# A nanobody against the interleukin-36 receptor antagonist

The binder covered a mixed surface on the interleukin-36 receptor antagonist protein: a hydrophobic patch built from strands, a loop near the N-terminus, a helix presenting tyrosine and leucine, and two arginines.

Target sequence: MVLSGALCFRMKDSALKVLYLHNNQLLAGGLHAGKVIKGEEISVVPNRWLDASLSPVILGVQGGSQCLSCGVGQEPTLTLEPVNIMELYLGAKESKSFTFYRRDMGLTSSFESAAYPGWFLCTVPEADQPVRLTQLPENGGWNAPITDFYFQQCD

Starting nanobody (VHH): EVQLVESGGGLVQPGGSLTLSCAASGSISSFQSMAWYRQAPGKKRELVAEIFRDGSIYYMDSVKGRFTISRDNAKNSVYLQMNSLRAEDTAVYYCAAIRVAPGGIYIFHWGQGTLVTVSS

A model of the two together, with the target as the first chain:
């Protein structure tokens, strides 16, 4: 069921690894022979409390029943929190830990944590690893985390 | 470019009623939602009510049971019926239209605002 007011997207990193949900973790799948990985339907709403010019969005999985969050710790970590995305959309607070600034660069987008500036949603080159957060290095090597995503509206 | 023009604001006594109107220069049926926001001096703009394309409706807690949002797609208009007005409802009220552009980008269109003053 698509939530009222939320958009539906599927995500792939720039290496075409499809984002999917497994054991309550969001993973990036490889291009493996023999099986088509069905991507997770990502629910998307804007954060209406933050500066709209920065494209602040909240991302949900499982029909928006869990939301991507930048959890606290020694370093920010990506977690899935059991919060309904529409409650965050309609709520009267900034919800920065649930918010990413979406920046479009041609055909791909990056997602910077609103709560932790300089930290980006990323995947690693190895397939079927969790989506996580990273700081962008000045000169990324061939093995650098992937922070660019194809972000395709469902249908 | 869609223009939104609010009307119907004014001075009203506590317990009174007002109807705000928002006329759009183009079709509103293509927008993801239409909303009313308000902003009192020195305070953050806050969402008052929102009506989504599928007809579902949201109200902030303090206005539930007193305010009613509605729309008329044929007239490209959205309304806010405000009953049982209180001093704390005094604010500039803004109409907003939320559209989704290609690529899934949310775009907000704002009106100029209409002042509602609730005072004895």
């Amino acid at each position: 069921m698509v939530l009222s007011g939320a958009l539906c997207f599927r995500m792939k990193d720039s290496a075409l690894k499809v984002l999917y949900l497994h054991n309550n973790q969001l993973l990036a799948g490889g291009l493996h022979a023999g099986k088509v990985i069905k991507g997770e339907e990502i629910s998307v709403v804007p954060n209406r409390w933050l500066d709209a010019s920065l494209s602040p969005v909240i991302l949900g999985v499982q029909g928006g029943s869990q939301c991507l969050s930048c959890g606290v710790g020694q370093e920010p970590t990506l977690t899935l929190e059991p919060v309904n995305i529409m409650e965050l959309y309609l709520g009267a607070k900034e919800s920065k830990s649930f918010t990413f600034y979406r920046r479009d660069m041609g055909l791909t987008s990056s997602f910077e944590s609103a709560a932790y500036p300089g930290w980006f949603l990323c995947t690693v080159p190895e397939a079927d690893q969790p989506v996580r957060l990273t700081q962008l290095p000045e000169n990324g090597g061939w093995n650098a985390p992937i922070t660019d995503f194809y972000f395709q509206q469902c249908d | 470019e869609v223009q939104l023009v609010e009307s119907g604001g004014g001075l009203v006594q506590p317990g009174g009623s007002l109807t705000l109107s928002c006329a759009a220069s183009g079709s509103i049926s293509s927008f993801q939602s239409m909303a009313w926001y308000r902003q009192a001096p020195g305070k953050k703009r806050e969402l008052v009510a929102e009506i989504f394309r599928d007809g579902s409706i949201y109200y902030m807690d303090s206005v539930k049971g007193r305010f009613t949002i509605s729309r008329d797609n044929a007239k490209n208009s959205v309304y806010l019926q405000m009953n049982s007005l209180r001093a704390e409802d005094t604010a500039v009220y803004y109409c907003a239209a939320i559209r989704v552009a290609p690529g899934g980008i949310y775009i907000f269109h704002w009106g100029q605002g209409t002042l509602v003053t609730v005072s004895s």

All structures and outcomes here came from computation, not from measurements of binding. Numbering runs sequentially along each chain, without an antibody scheme. Each step was made from, and compared with, the best design so far.

## E50M+G103W

Binder E50, in CDR2, formed a salt bridge with target R48 and hydrogen-bonded to and lay against target Y89. In CDR3, the backbone of G103 hydrogen-bonded to target R102. The variant was predicted to fall far short of the starting design and was dropped. No reliable complex emerged. Losing the charge or the flexible glycine could each have been responsible.

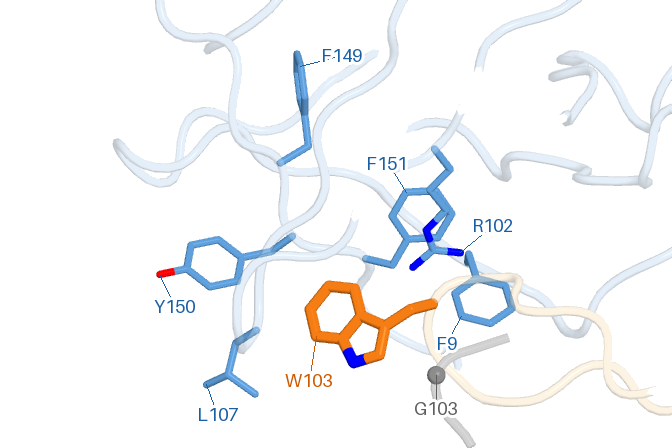
G103W near target F9, R102 and F151, with the old side chain gray, the new one orange and target residues blue. Each close-up shows one of several predicted models, with close polar atoms joined by dashes; the text follows the consensus of the predictions, so the two can differ.

## E50D+D54Y+S56N+G104Y

Binder E50 engaged target R48 and Y89, D54 and S56 hydrogen-bonded to target S4, and the G104 backbone bonded to target R102. With these substitutions, the binder was expected to bind far less strongly. Its placement was uncertain, perhaps because several polar contacts were disturbed together.

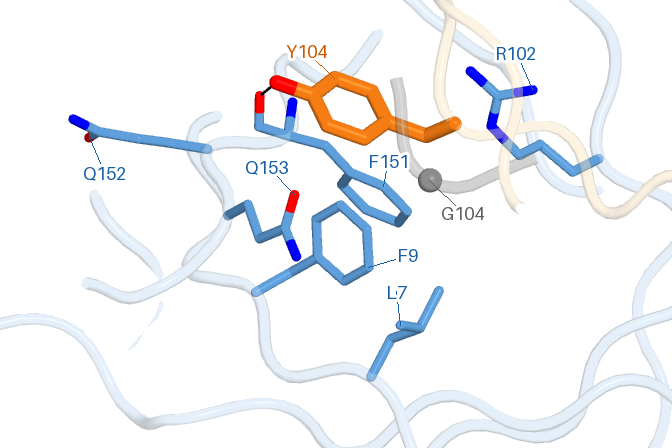
G104Y near target L7, F9, R102 and Q153.

## F52L+Y58I

In CDR2, F52 rested on target G5 and Y89, and Y58 on target L90. The predicted affinity trailed that of the starting design. No dependable binding mode was found, but branched side chains may have covered this surface less well than flat rings.

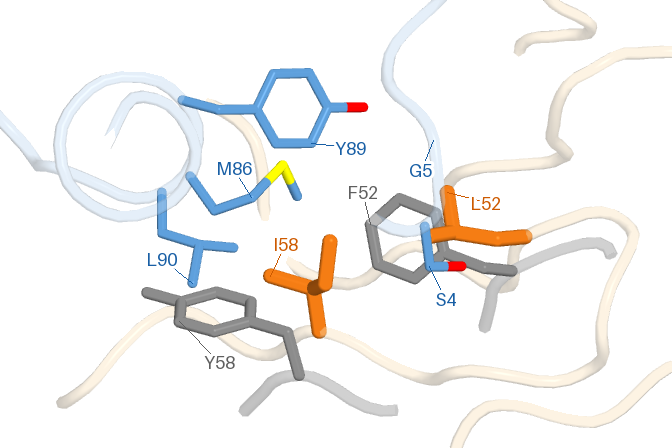
F52L+Y58I beside target G5, Y89 and L90.

## F52L+G104A

Binder F52 touched target G5 and Y89, while G104 reached target R102 through its backbone. The variant showed reduced binding in the prediction, with no clear docking position. A second loss involving F52L hinted that the ring mattered, although alanine could also have restricted CDR3.

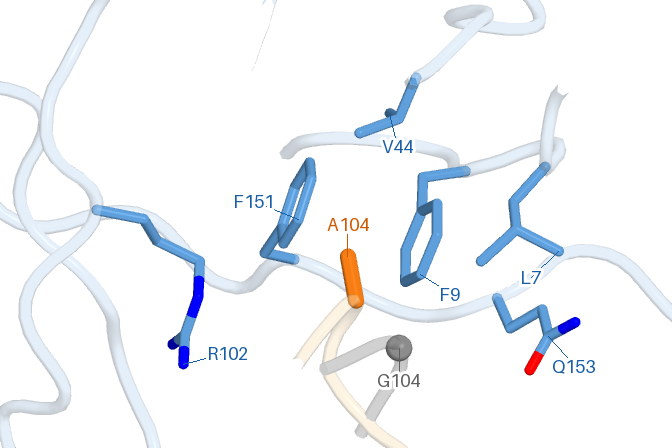
G104A near target L7, F9 and R102.

## Y106L

In CDR3, Y106 hydrogen-bonded to the backbone of target G5 and V44 and lay on target L7, V45 and P46. The leucine variant was computed to underperform the starting design badly. It could not be placed reliably, and leucine was probably too small or wrongly shaped for the hydrophobic patch.

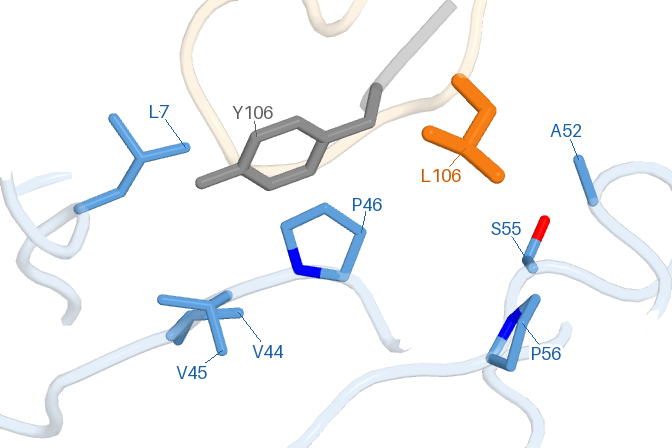
Y106L beside target L7, V44, V45 and P46.

## Y106W

The same binder tyrosine, with its hydrogen bonds and hydrophobic contacts, became tryptophan. This binder was predicted to bind far more strongly and became the best design so far. W106 lost the hydrogen bonds but covered target L7, V44, V45 and P46, and binder F52 gained contact with target S4. Aromatic coverage of the patch apparently mattered more than the hydroxyl.

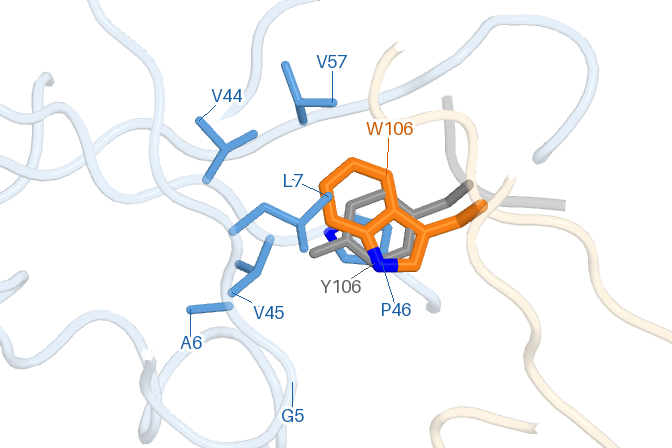
Y106W among target G5, L7, V44, V45 and P46.

## Q32H

In CDR1, Q32 touched target G5 and hydrogen-bonded to its backbone. With histidine, the modelled affinity fell below that of the best design so far. H32 kept both interactions. Elsewhere, binder E50 gained packing against target Y89, and S56 lost its bond to target S4. These shifts did not clearly explain the decline.

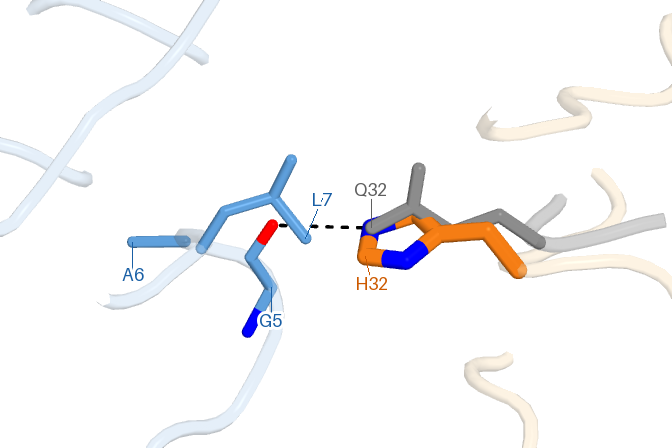
Q32H beside target G5, A6 and L7.

## F52Y+Y58L+V100Q+W106R

Binder F52 contacted target S4, G5 and Y89, Y58 met target L90, V100 met target L7, and W106 covered the hydrophobic patch. The variant showed sharply reduced predicted binding, and no trustworthy arrangement emerged. Placing polar glutamine and charged arginine against nonpolar residues was a plausible cause, though none of the substitutions was isolated.

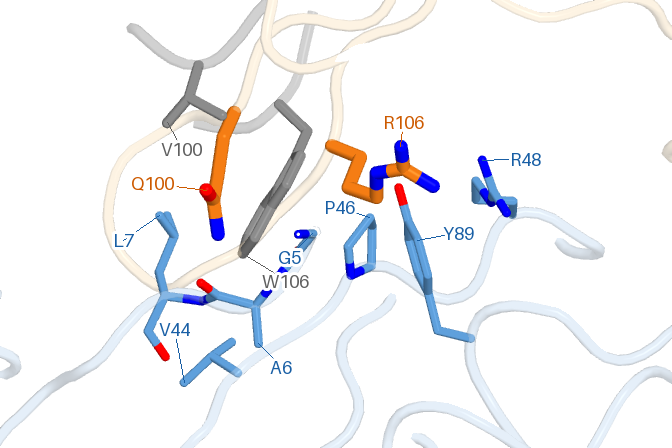
W106R and V100Q, laid onto the earlier design's pose, near target L7, V44 and P46.

## F31L

F31, in CDR1, had no lasting contact with the target. The leucine variant was predicted to underperform the best design so far. L31 had none either, so contacts did not explain the loss. The ring may have supported the loop's shape.

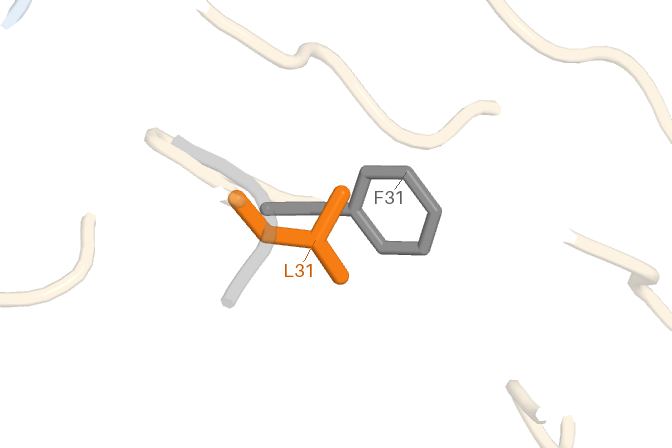
F31L, with no target residue close enough to draw.

## E50I

Binder E50 formed a salt bridge with target R48. Bearing isoleucine instead, the binder was expected to bind much more weakly, and its orientation was unresolved. This single substitution suggested that the target arginine needed its acidic partner.

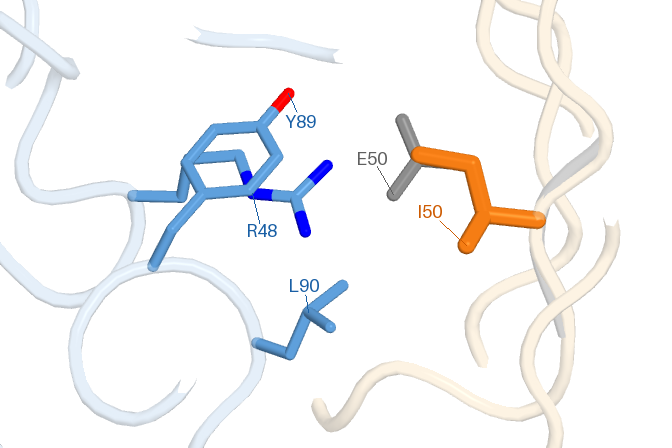
E50I, laid onto the earlier design's pose, near target R48, Y89 and L90.

## F52L+D54S+Y58F+I98L

Binder F52 lay against target S4, G5 and Y89, D54 bonded to target S4, Y58 touched target L90, and I98 in CDR3 only grazed target R48. Computed affinity lagged far behind the best design so far. With no credible complex, the cause stayed open, though three trimmed CDR2 side chains may have loosened that loop's hold.

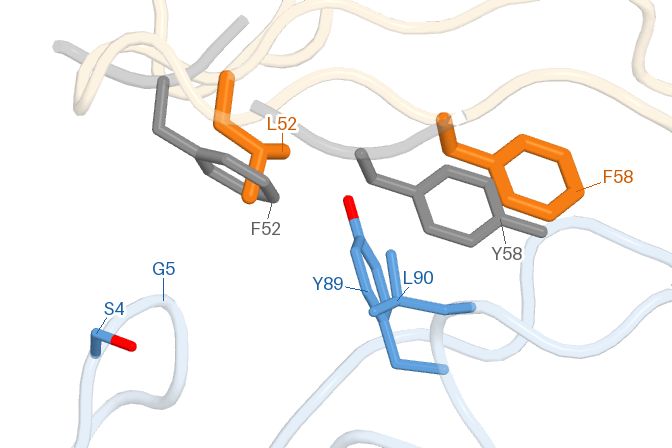
F52L and Y58F near target S4, G5, Y89 and L90.

## E50W

Binder E50, the charge partner of target R48, became tryptophan. The variant showed greatly reduced modelled binding and no settled position. Tryptophan can stack against arginine, but here it apparently could not replace the salt bridge, and its bulk may have crowded the site.

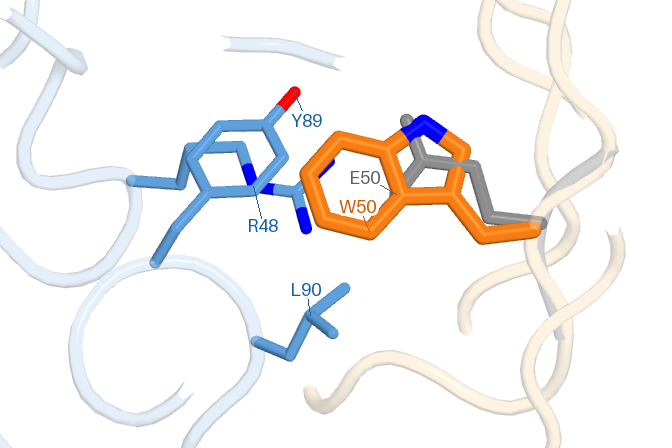
E50W, laid onto the earlier design's pose, near target R48, Y89 and L90.

## F52T

Binder F52 spanned target S4 and G5 in the loop and Y89 in the helix. With threonine, the binder was predicted to perform far below the best design so far. The complex was poorly defined, probably because a short polar side chain could not bridge those surfaces.

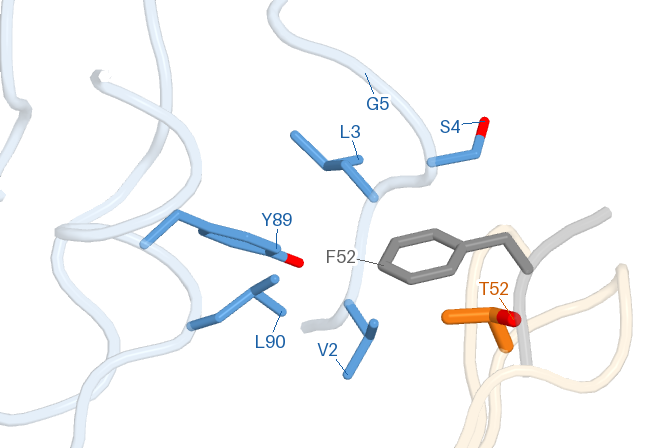
F52T near target S4, G5, Y89 and L90.

## Y58L+F108L

Binder Y58 touched target L90, and F108 in CDR3 rested on target P46 and R48. This variant was computed to bind far less strongly. L58 touched target Y89 and L90, but L108 made no stable contact, and binder F52 lost target Y89. Both lost contacts were plausible causes, and the two substitutions could not be separated.

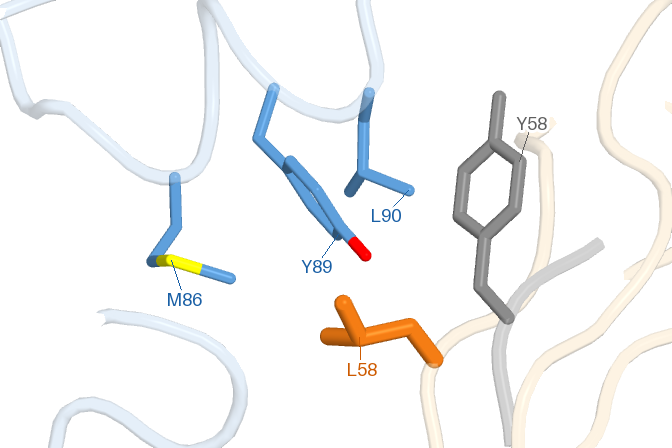
Y58L beside target M86, Y89 and L90.

## Q32H+W106F

Binder Q32 touched and hydrogen-bonded to target G5, while W106 covered target L7, V44, V45 and P46. The predicted affinity exceeded that of the best design so far, and both substitutions were carried forward.

H32 and F106 kept those contacts, and F106 also reached target V57. Binder L47 gained packing against target R48, and E50 against target Y89, while binder K44 and F52 lost target W49 and S4, respectively. Since Q32H alone had been unfavorable, phenylalanine probably drove the gain by fitting the patch more snugly, although the pair may have cooperated.

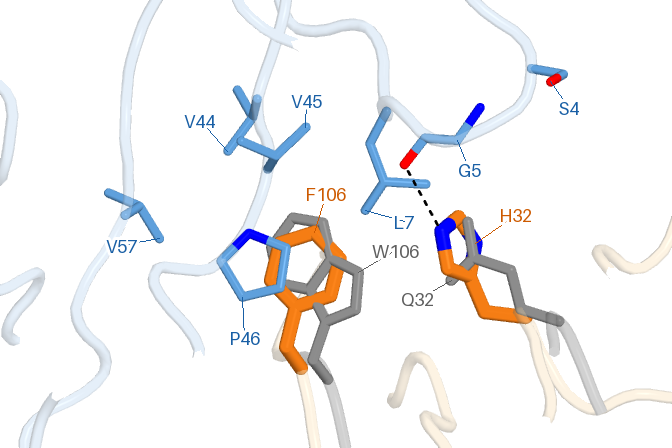
Q32H+W106F near target G5, L7, V44, P46 and V57.

## S33A+E50Y+F52R+G104H

Binder S33 brushed target Y89, E50 engaged target R48 and Y89, F52 lay on target G5 and Y89, and G104 bonded to target R102. The variant showed much poorer predicted binding and could not be positioned with confidence. Removing an acid while adding a positive charge probably suited this arginine-bearing surface poorly.

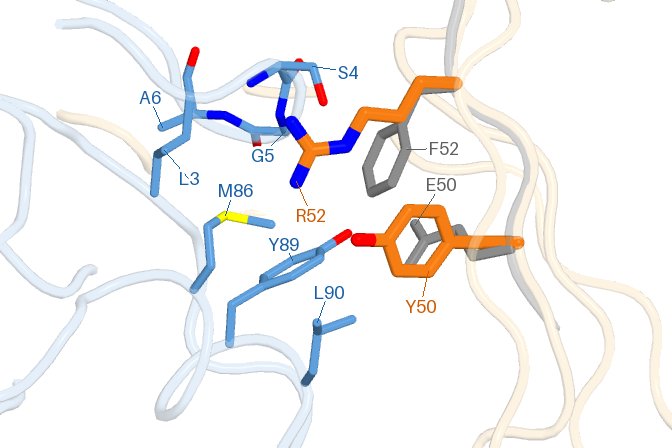
E50Y and F52R, laid onto the earlier design's pose, near target G5, Y89 and L90.

## S56G

Binder S56 hydrogen-bonded to target S4. The glycine variant was predicted to perform about like the best design so far and did not replace it. G56 made no persistent contact, suggesting that the bond was dispensable.

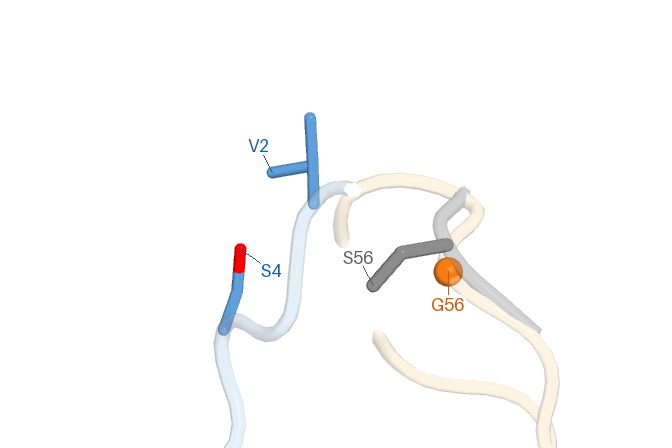
S56G near target V2 and S4.

## M34V+F52W+S56G+I107K

Binder F52 touched target G5 and Y89, and S56 bonded to target S4. M34 in CDR1 and I107 in CDR3 had no consistent target contacts. With all four substitutions, the binder was expected to bind more strongly and became the best design so far.

W52 covered target G5, Y89 and now L90, while V34, G56 and K107 made no lasting contacts. The larger ring offered a likely explanation, but its effect was not separated from indirect effects of M34V or I107K.

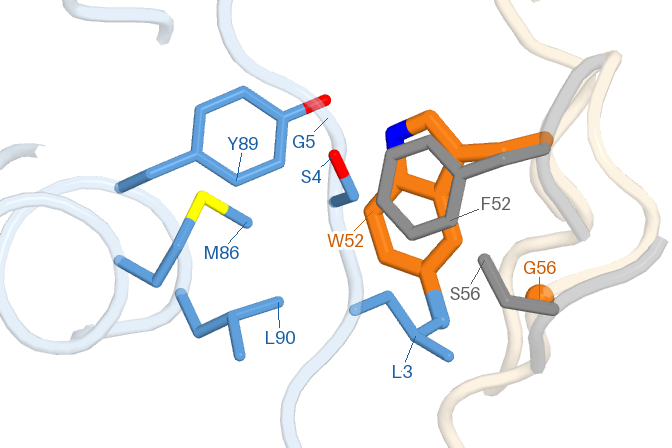
F52W and S56G near target S4, G5, Y89 and L90.

## The resulting design

The best design overall carried Q32H+M34V+F52W+S56G+Y106F+I107K. It was predicted to bind far better than the start, with a confidently modelled interface.

Final sequence: EVQLVESGGGLVQPGGSLTLSCAASGSISSFHSVAWYRQAPGKKRELVAEIWRDGGIYYMDSVKGRFTISRDNAKNSVYLQMNSLRAEDTAVYYCAAIRVAPGGIFKFHWGQGTLVTVSS

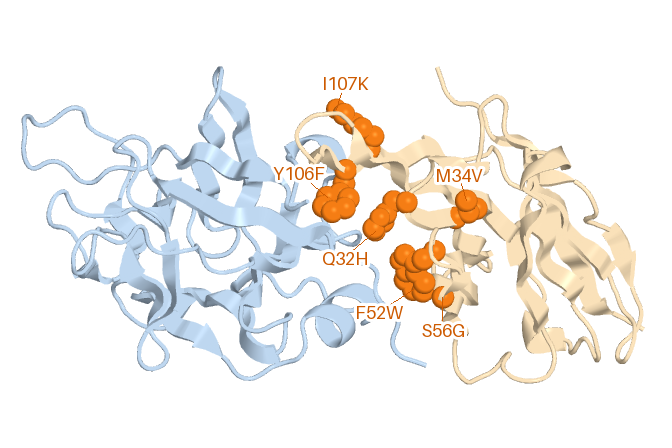
The whole final complex, with the target pale blue, the binder pale orange and side chains that differ from the start as orange spheres.

## What this target wants from a binder

The predictions favored an aromatic ring at binder position 106, against target L7, V44, V45 and P46. Tryptophan surpassed tyrosine, and phenylalanine, paired with H32, did better still. They also favored glutamate at 50 opposite target R48, and phenylalanine or tryptophan at 52 between target G5 and the helix.

Binder Y58, V100 and F108 supplied further packing, and the backbones of G103 and G104 held target R102. These were changed only in combinations, all unfavorable, so the case for keeping each was less direct. The hydrogen bond from binder S56 appeared optional.

The predictions argued against removing the binder's acid at 50, shrinking the side chain at 52, or putting leucine at 106, and probably against charge on the hydrophobic patch. They also favored keeping binder F31, even though it made no steady contact with the target.